A minibinder against a bacterial GatB/YqeY domain-containing protein

The starting design was a helical minibinder of 94 residues that lay across a mostly helical face of its target, a bacterial GatB/YqeY domain-containing protein. All structures were modeled, and every effect on binding is an estimate that has not been tested by experiment.

Target sequence: MSLRERLETEMKGAMKARDDLKLSAIRLVRSAVKNKEIDSKRELDDQGITEVVSSLVKQRRESIRMFGEAGRQDLVAKEEQELEVLLSFLPRQMSREELIEVVMQTINECGAAGAKDMGRVMKALQPRVAGRADGKAVSDLVREKLS

Starting binder sequence: SEEIRKARERELERLLKKLGKMLNKFEKIINKFKASGGKSKKLRKQGQKLLAKIDKVHAKTSQAQEKVSNDKLIMRFQKLRNQLVRLMMEFAKN

The two are predicted to dock like this:
């Protein structure tokens, strides 16, 4: 089952269960996907949808951190519920060891030797780590290994 | 019905505009507050008062957004939500 089909199925389930928070989170994903498809003039495959969901996850993690620092635990709790729904559409996150392996393999395949190759390595990595790793963690690791 | 759907969209659009204007005003207060080194009791009180009003409008907007399937309005709300988070953090740091 494609991720697009799963989103539709779970949206219908959330409607039947009257789970307003889950329904709203899924509608946000669908709207963000449609927005990206209009901008790129292409239908997204599962990897593209995963990247959209990952961006939304990043925004929720950022909100949780900021609301927490502001002492707003009521807002943290709500953001955490929405984050849980979003994460259910992502694959298992890579461990640090798994990420290192993929990064080193990609560097070797690109013939990358230094910082000037950063952009080329990051481009080749994107399909391999999309939705499974924090983009900042990936870029930091690549920079470290190319230094 | 289509009439109900359009009425919900019009209400959400009204709330999004109101929230956006309030957030822009909040940002201006925060910028002045930061320029004062975080020492203006008047600006802190103004910011706190405006934030309380923003909380109420934000809650109404969130509730209205949950009843709408219009992609553009959903994305506008997401953008304003992100702006609110950033501004709350900037205000709390001072």
């Amino acid at each position: 089952m494609s991720l697009r089909e799963r989103l539709e199925t779970e949206m219908k389930g959330a409607m039947k269960a009257r789970d307003d928070l889950k329904l709203s989170a899924i509608r946000l994903v669908r709207s963000a996907v449609k927005n990206k498809e209009i901008d790129s003039k292409r239908e997204l495959d599962d990897q593209g949808i995963t990247e959209v969901v990952s961006s939304l996850v990043k925004q929720r993690r950022e909100s949780i951190r900021m609301f927490g620092e502001a002492g707003r635990q009521d807002l943290v709790a709500k953001e955490e519920q929405e984050l849980e729904v979003l994460l259910s559409f992502l694959p298992r996150q890579m461990s640090r060891e798994e990420l290192i392996e993929v990064v080193m393999q990609t560097i070797n395949e690109c013939g990358a030797a230094g910082a000037k190759d950063m952009g080329r390595v990051m481009k080749a990595l994107q399909p391999r780590v999309a939705g499974r790793a924090d983009g900042k963690a990936v870029s930091d690791l690549v920079r470290e290994k190319l230094s | 019905s289509e009439e109900i759907r359009k009425a919900r969209e019009r209400e959400l659009e009204r709330l999004l505009k109101k929230l956006g204007k309030m957030l822009n005003k909040f940002e201006k207060i925060i910028n002045k507050f930061k320029a004062s080194g975080g020492k203006s009791k008047k600006l802190r009180k103004q910011g706190q008062k405006l934030l309380a009003k923003i909380d109420k409008v934000h809650a109404k907007t969130s509730q209205a957004q949950e009843k709408v399937s219009n992609d553009k309005l959903i994305m506008r709300f997401q953008k304003l939500r992100n702006q609110l988070v950033r501004l709350m953090m900037e205000f709390a740091k001072n």

The binder's third helix supplied most of the interface. Near its beginning, D71, I74 and M75 met the target helix spanning R27 to K34. In the middle, Q78, R81 and N82 faced polar target residues around Q59 and R60, and farther along V85, M88 and M89 covered the target's M66 and F67. From the second helix, D55 paired with target R72, while Q65 and E66 touched target S24. Each mutant was compared with the parent sequence, meaning the best design at that point.

The first mutant, R81->A, underperformed the parent sequence by a wide margin in silico. The arginine had rested against target R60, despite their like charges, and formed salt bridges with target E79 and E82. The mutant could not be placed reliably on the target, which suggests that the bridges and packing were worth more than the repulsion cost.

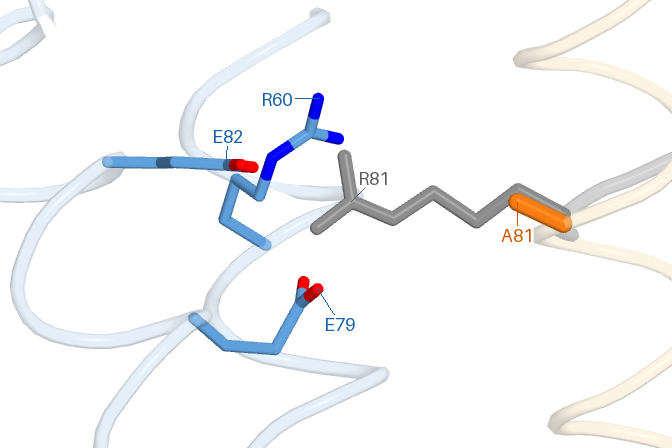
R81->A laid onto the parent's pose near target R60, E79 and E82, with the old side chain gray, the new one orange and target residues blue. Dashes in these pictures mark polar contacts in a single prediction; the discussion ignores those that don't recur across predictions.

R81->P also underperformed, though less severely. Proline only grazed target R60, S63, F67 and E79, and both salt bridges were gone. Binder M89 gained contact with target A70, while binder V85 left target S63. The missing arginine is the likely common cause in both mutants, and the contacts do not establish why proline, usually poor in a helix, cost less.

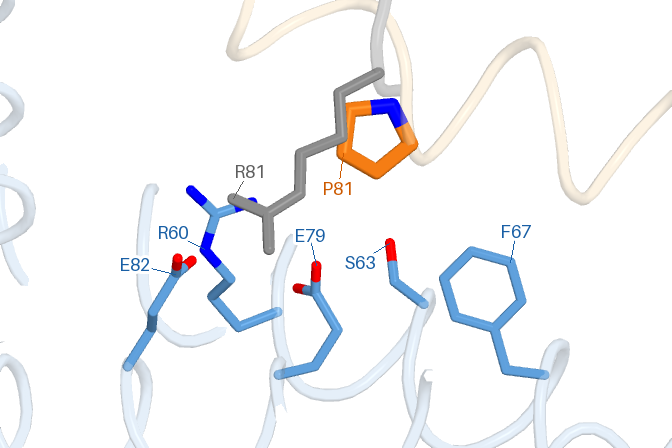
R81->P among target R60, S63, F67, E79 and E82.

With M88->E, the design fell far below the parent sequence in silico. Methionine had lain against the ring of target F67, and with glutamate no dependable binding pose emerged. A carboxylate is costly to strip of water, and an aromatic surface probably offered it little in return.

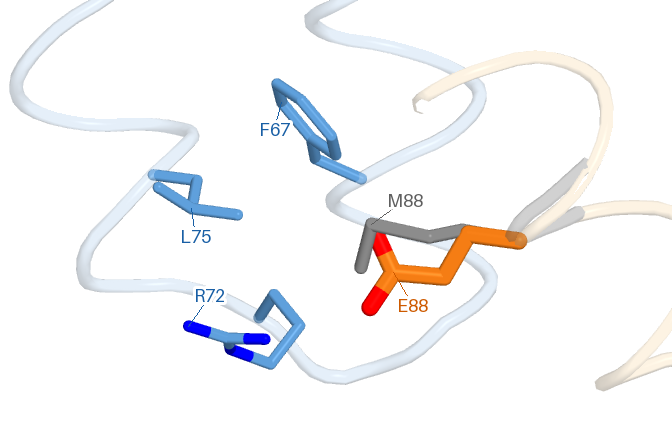
M88->E laid onto the parent's pose beside target F67, R72 and L75.

M75->V underperformed heavily as well. The methionine had covered target S31 and A32, whereas the mutant's placement was uncertain. Valine is short, branches at the beta carbon and is less comfortable in a helix, so it may have lacked the reach or shape needed here.

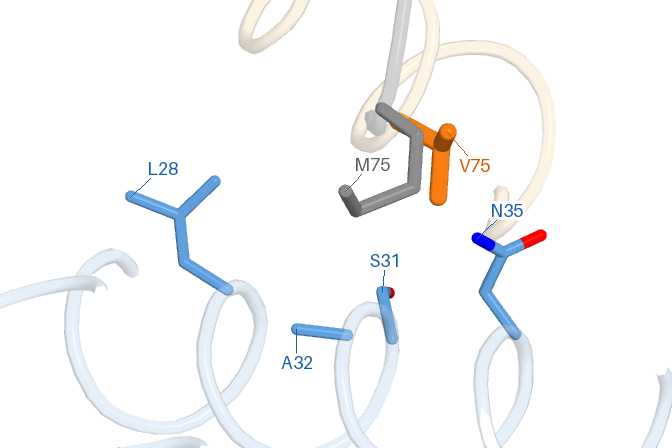
M75->V with target L28, S31, A32 and N35.

The I74->N mutant underperformed the parent sequence. Isoleucine had nestled against target R27 and L28, but asparagine merely brushed these and S31. A polar amide was presumably a poor partner for a leucine and the aliphatic stem of an arginine.

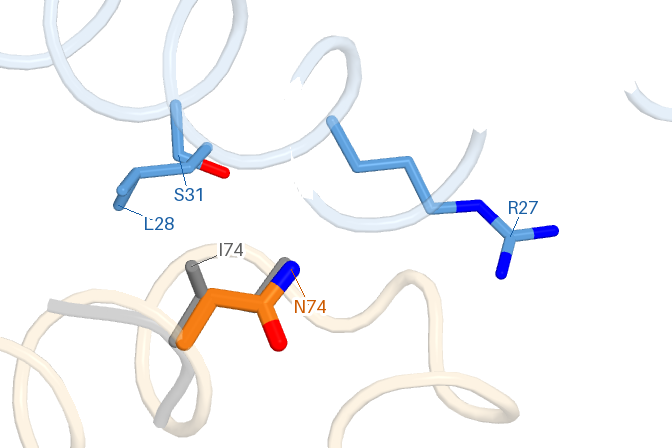
I74->N facing target R27, L28 and S31.

N82->H likewise underperformed in silico. Asparagine had hydrogen-bonded to target Q59, and histidine found no lasting contact. Although histidine can form hydrogen bonds, its bulkier ring probably held the polar atoms in unsuitable positions.

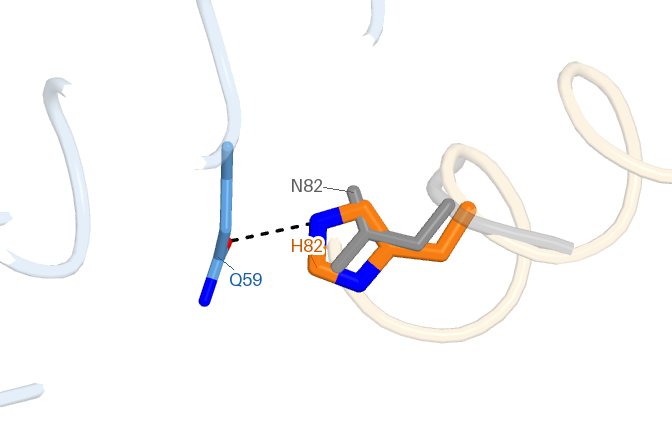
N82->H beside target Q59.

The double mutant D71->N/R86->M performed on a par with the parent sequence. Asparagine kept the hydrogen bond and packing with target S31 but gave up the salt bridge to target K34. Binder position 86 had no stable target contact before or after. The bridge therefore seemed dispensable, although neither mutation was tested alone, and neither was kept.

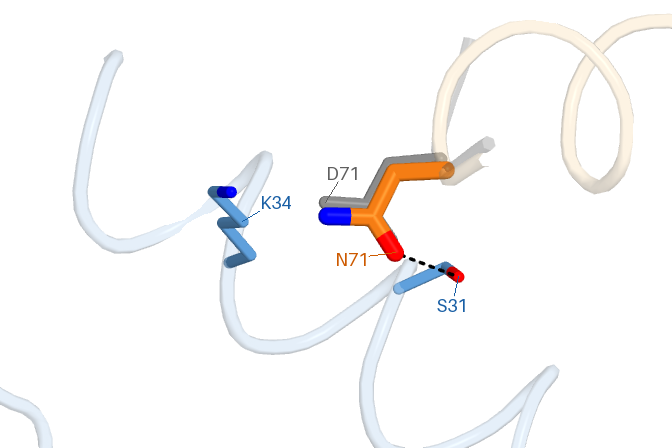
D71->N with target S31 and K34.

E66->N underperformed badly in silico. The glutamate had leaned on target S24, and the mutant yielded no trustworthy pose. That modest contact hardly explains so large a drop, though asparagine's low helix propensity may have contributed.

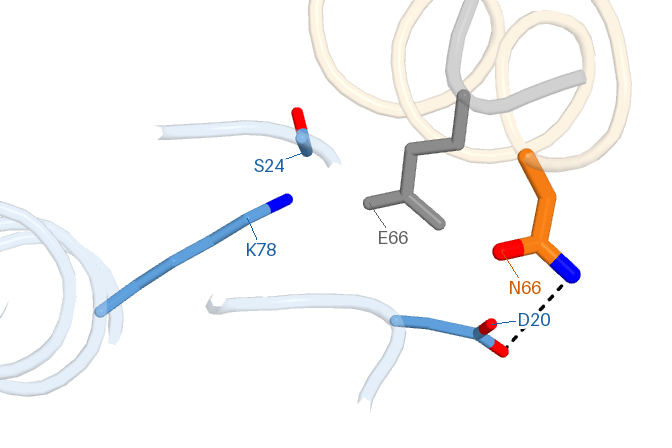
E66->N near target D20, S24 and K78.

At the same position, E66->T underperformed by a smaller margin. Threonine still touched target S24 and added a backbone hydrogen bond to target R27, so the contacts do not account for the loss. Like asparagine, it favors a helix less than glutamate does.

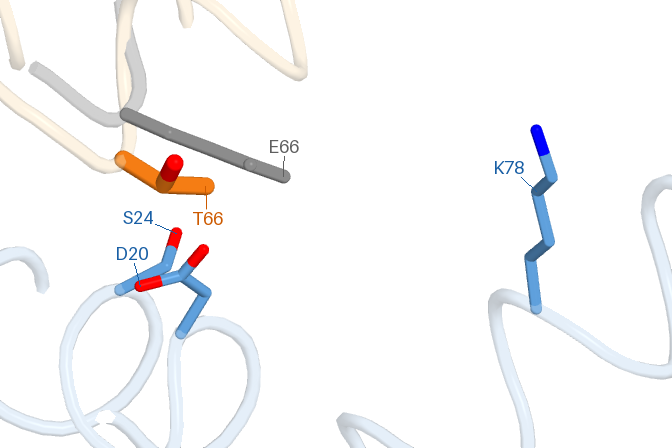
E66->T near target D20, S24 and K78.

S62->E/M75->L outperformed the starting design in silico and became the parent sequence. Serine had scarcely reached target K78, whereas glutamate lay against that lysine, at the price of approaching the like charges of target E79 and E82. Leucine preserved the contacts with target S31 and A32 and added N35. Branching farther from the backbone than valine, it plausibly fitted this surface better, but the gain cannot be assigned to either mutation alone.

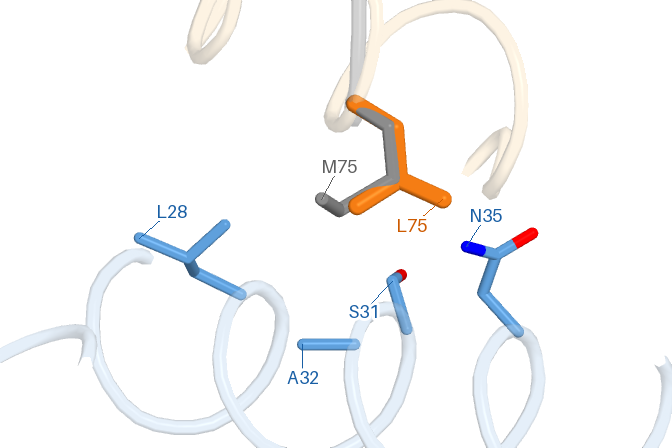
M75->L against target L28, S31, A32 and N35.

Next, S69->D outperformed the new parent sequence and was carried forward. This residue sat in the loop between the binder's second and third helices, where serine had simply rested on target R27. Aspartate retained that contact and formed salt bridges with target R27 and R30. Matching these neighboring arginines with a negative charge was the likely source of the gain.

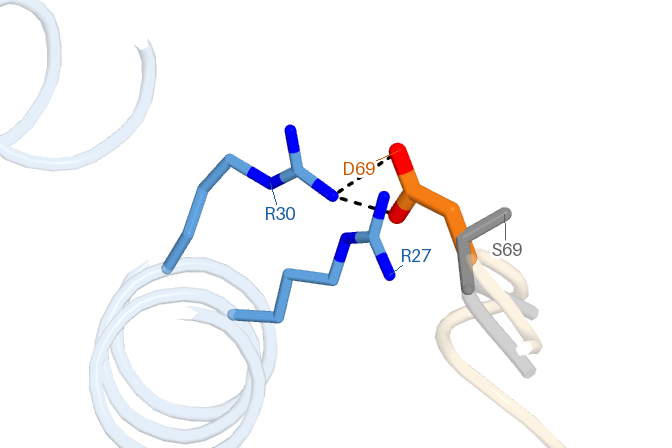
S69->D with target R27 and R30.

V85->A outperformed the parent sequence in silico and was also retained. Alanine touched the same target residues as valine, S63, M66 and F67, but contacts shifted elsewhere. Binder N82 gained a hydrogen bond to target R60, binder M88 reached target R72, and binder E66 traded a salt bridge with target K78 for a backbone hydrogen bond to target R27. Binder E62 lost its packing against target K78 and moved clear of target E82. The smaller side chain may have let the third helix settle more snugly.

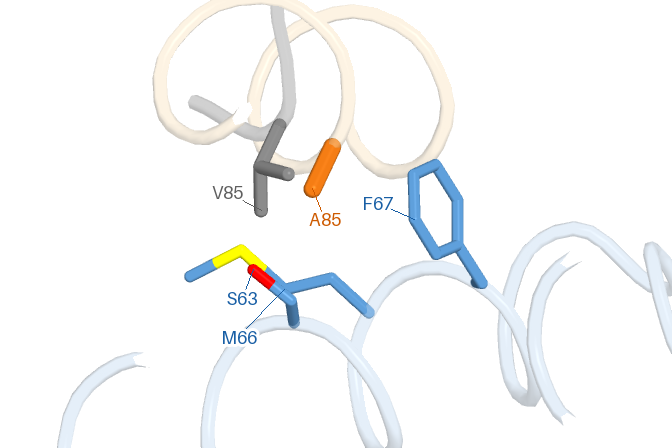
V85->A against target S63, M66 and F67.

In this background, E66->V roughly matched the parent sequence and was not adopted. Valine kept the backbone hydrogen bond to target R27 and replaced an unfavorable charge pairing with target D20 by simple packing. That relief may have offset its weaker helix preference. Because the parent had changed, the result is not directly comparable with those for asparagine and threonine.

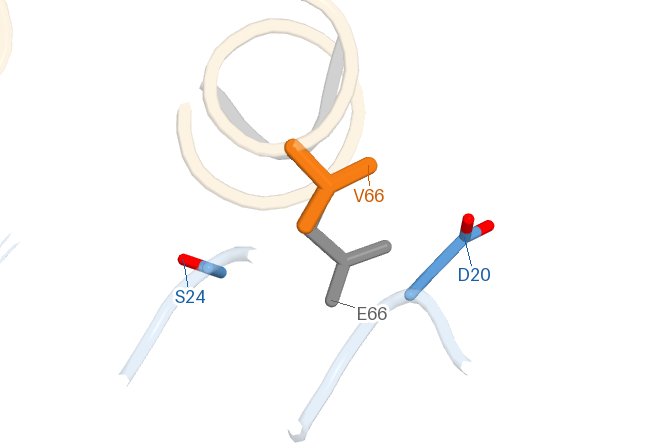
E66->V near target D20 and S24.

The N82->S/A85->W mutant greatly underperformed in silico. Serine lost the hydrogen bonds to target Q59 and R60, only skimming the former. Tryptophan hydrogen-bonded to target S63 and pressed on S63 and F67, but no longer on M66. Binder M88 came away from target R72 and L75, and binder E66 swapped its bond to target R27 for the old bridge to K78. The large ring may have propped the interface open, though its effect cannot be separated from that of the serine.

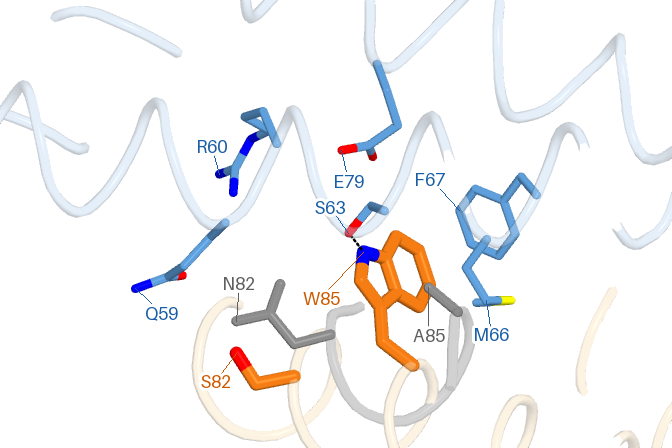
N82->S/A85->W among target Q59, R60, S63, M66, F67 and E79.

The single mutation A85->L also underperformed by a large margin. Leucine still met target S63, M66 and F67, yet binder E66 lost its backbone bond to target R27. Binder E62 exchanged a salt bridge with target K78 for mere packing and drew near target E79 and E82. With alanine ahead of both valine and leucine, bulk here appeared to displace the binder and disturb distant contacts.

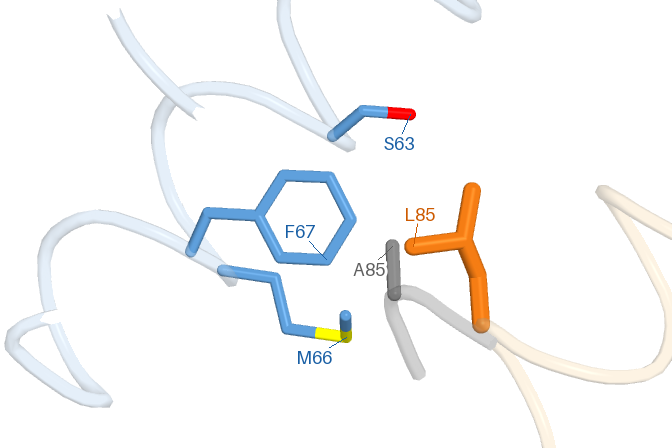
A85->L against target S63, M66 and F67.

L75->W came out about level with the parent sequence, so leucine stayed. In the parent, leucine touched target S31 and N35, whereas tryptophan lay on A32 and N35 and made a backbone hydrogen bond to S31. Among other shifts, binder D71 gained a salt bridge to target R30, and binder R81 lost its packing against target R60. This site apparently had room for a large ring but drew no net benefit from it.

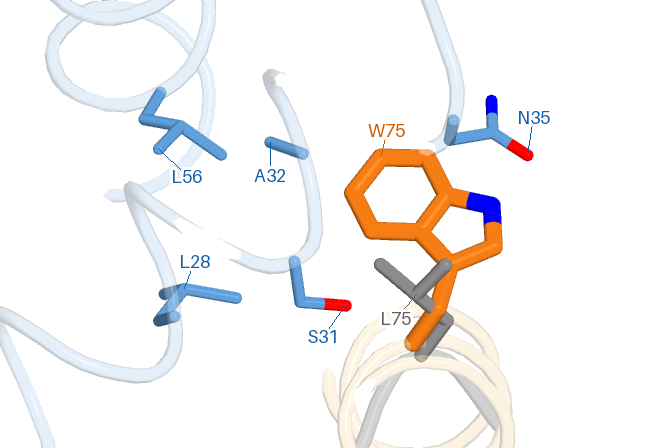
L75->W with target L28, S31, A32, N35 and L56.

D71->S/Q83->K made no appreciable difference in silico and was not carried forward. Serine preserved the hydrogen bond and packing with target S31 while losing the bridge to target K34, and neither residue at binder position 83 engaged the target consistently. As with asparagine, a small polar group meeting S31 seemed sufficient.

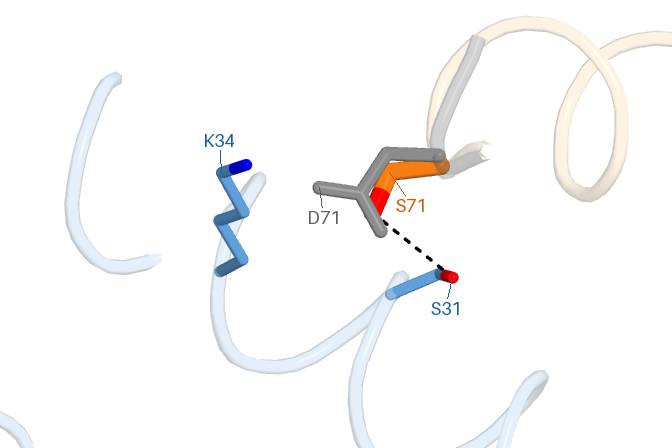
D71->S with target S31 and K34.

The best design overall carried S62->E/S69->D/M75->L/V85->A. It far outperformed the starting design in silico, and its interface was predicted with confidence.

Final binder sequence: SEEIRKARERELERLLKKLGKMLNKFEKIINKFKASGGKSKKLRKQGQKLLAKIDKVHAKTEQAQEKVDNDKLILRFQKLRNQLARLMMEFAKN

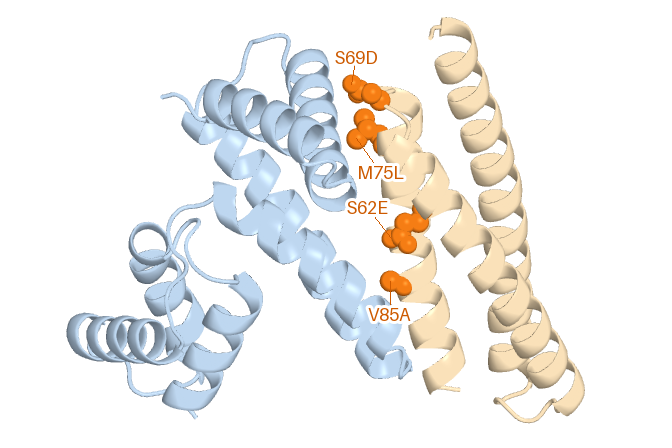
The final complex, with the target pale blue, the binder pale orange and the side chains that differ from the start as orange spheres.

Taken together, the predictions favored a binder helix with a polar middle between two nonpolar patches. In the middle, they called for arginine at binder position 81 to bridge target E79 and E82, and asparagine at 82 to hydrogen-bond with target Q59 and R60. At one end, they preferred isoleucine at 74 against target L28, a hydrophobic residue with more reach than valine at 75, and aspartate at loop position 69 for target R27 and R30. Binder position 71 tolerated small polar residues that kept hold of target S31. At the other end, they favored methionine at 88 against target F67 and a residue as small as alanine at 85. On the second helix, glutamate at 62 paired with target K78, though its own contribution was never isolated. The changes to avoid, by these predictions, were bulk at binder position 85, a negative charge at 88, a polar amide at 74, valine at 75, histidine at 82, asparagine or threonine at 66, and loss of the arginine at 81.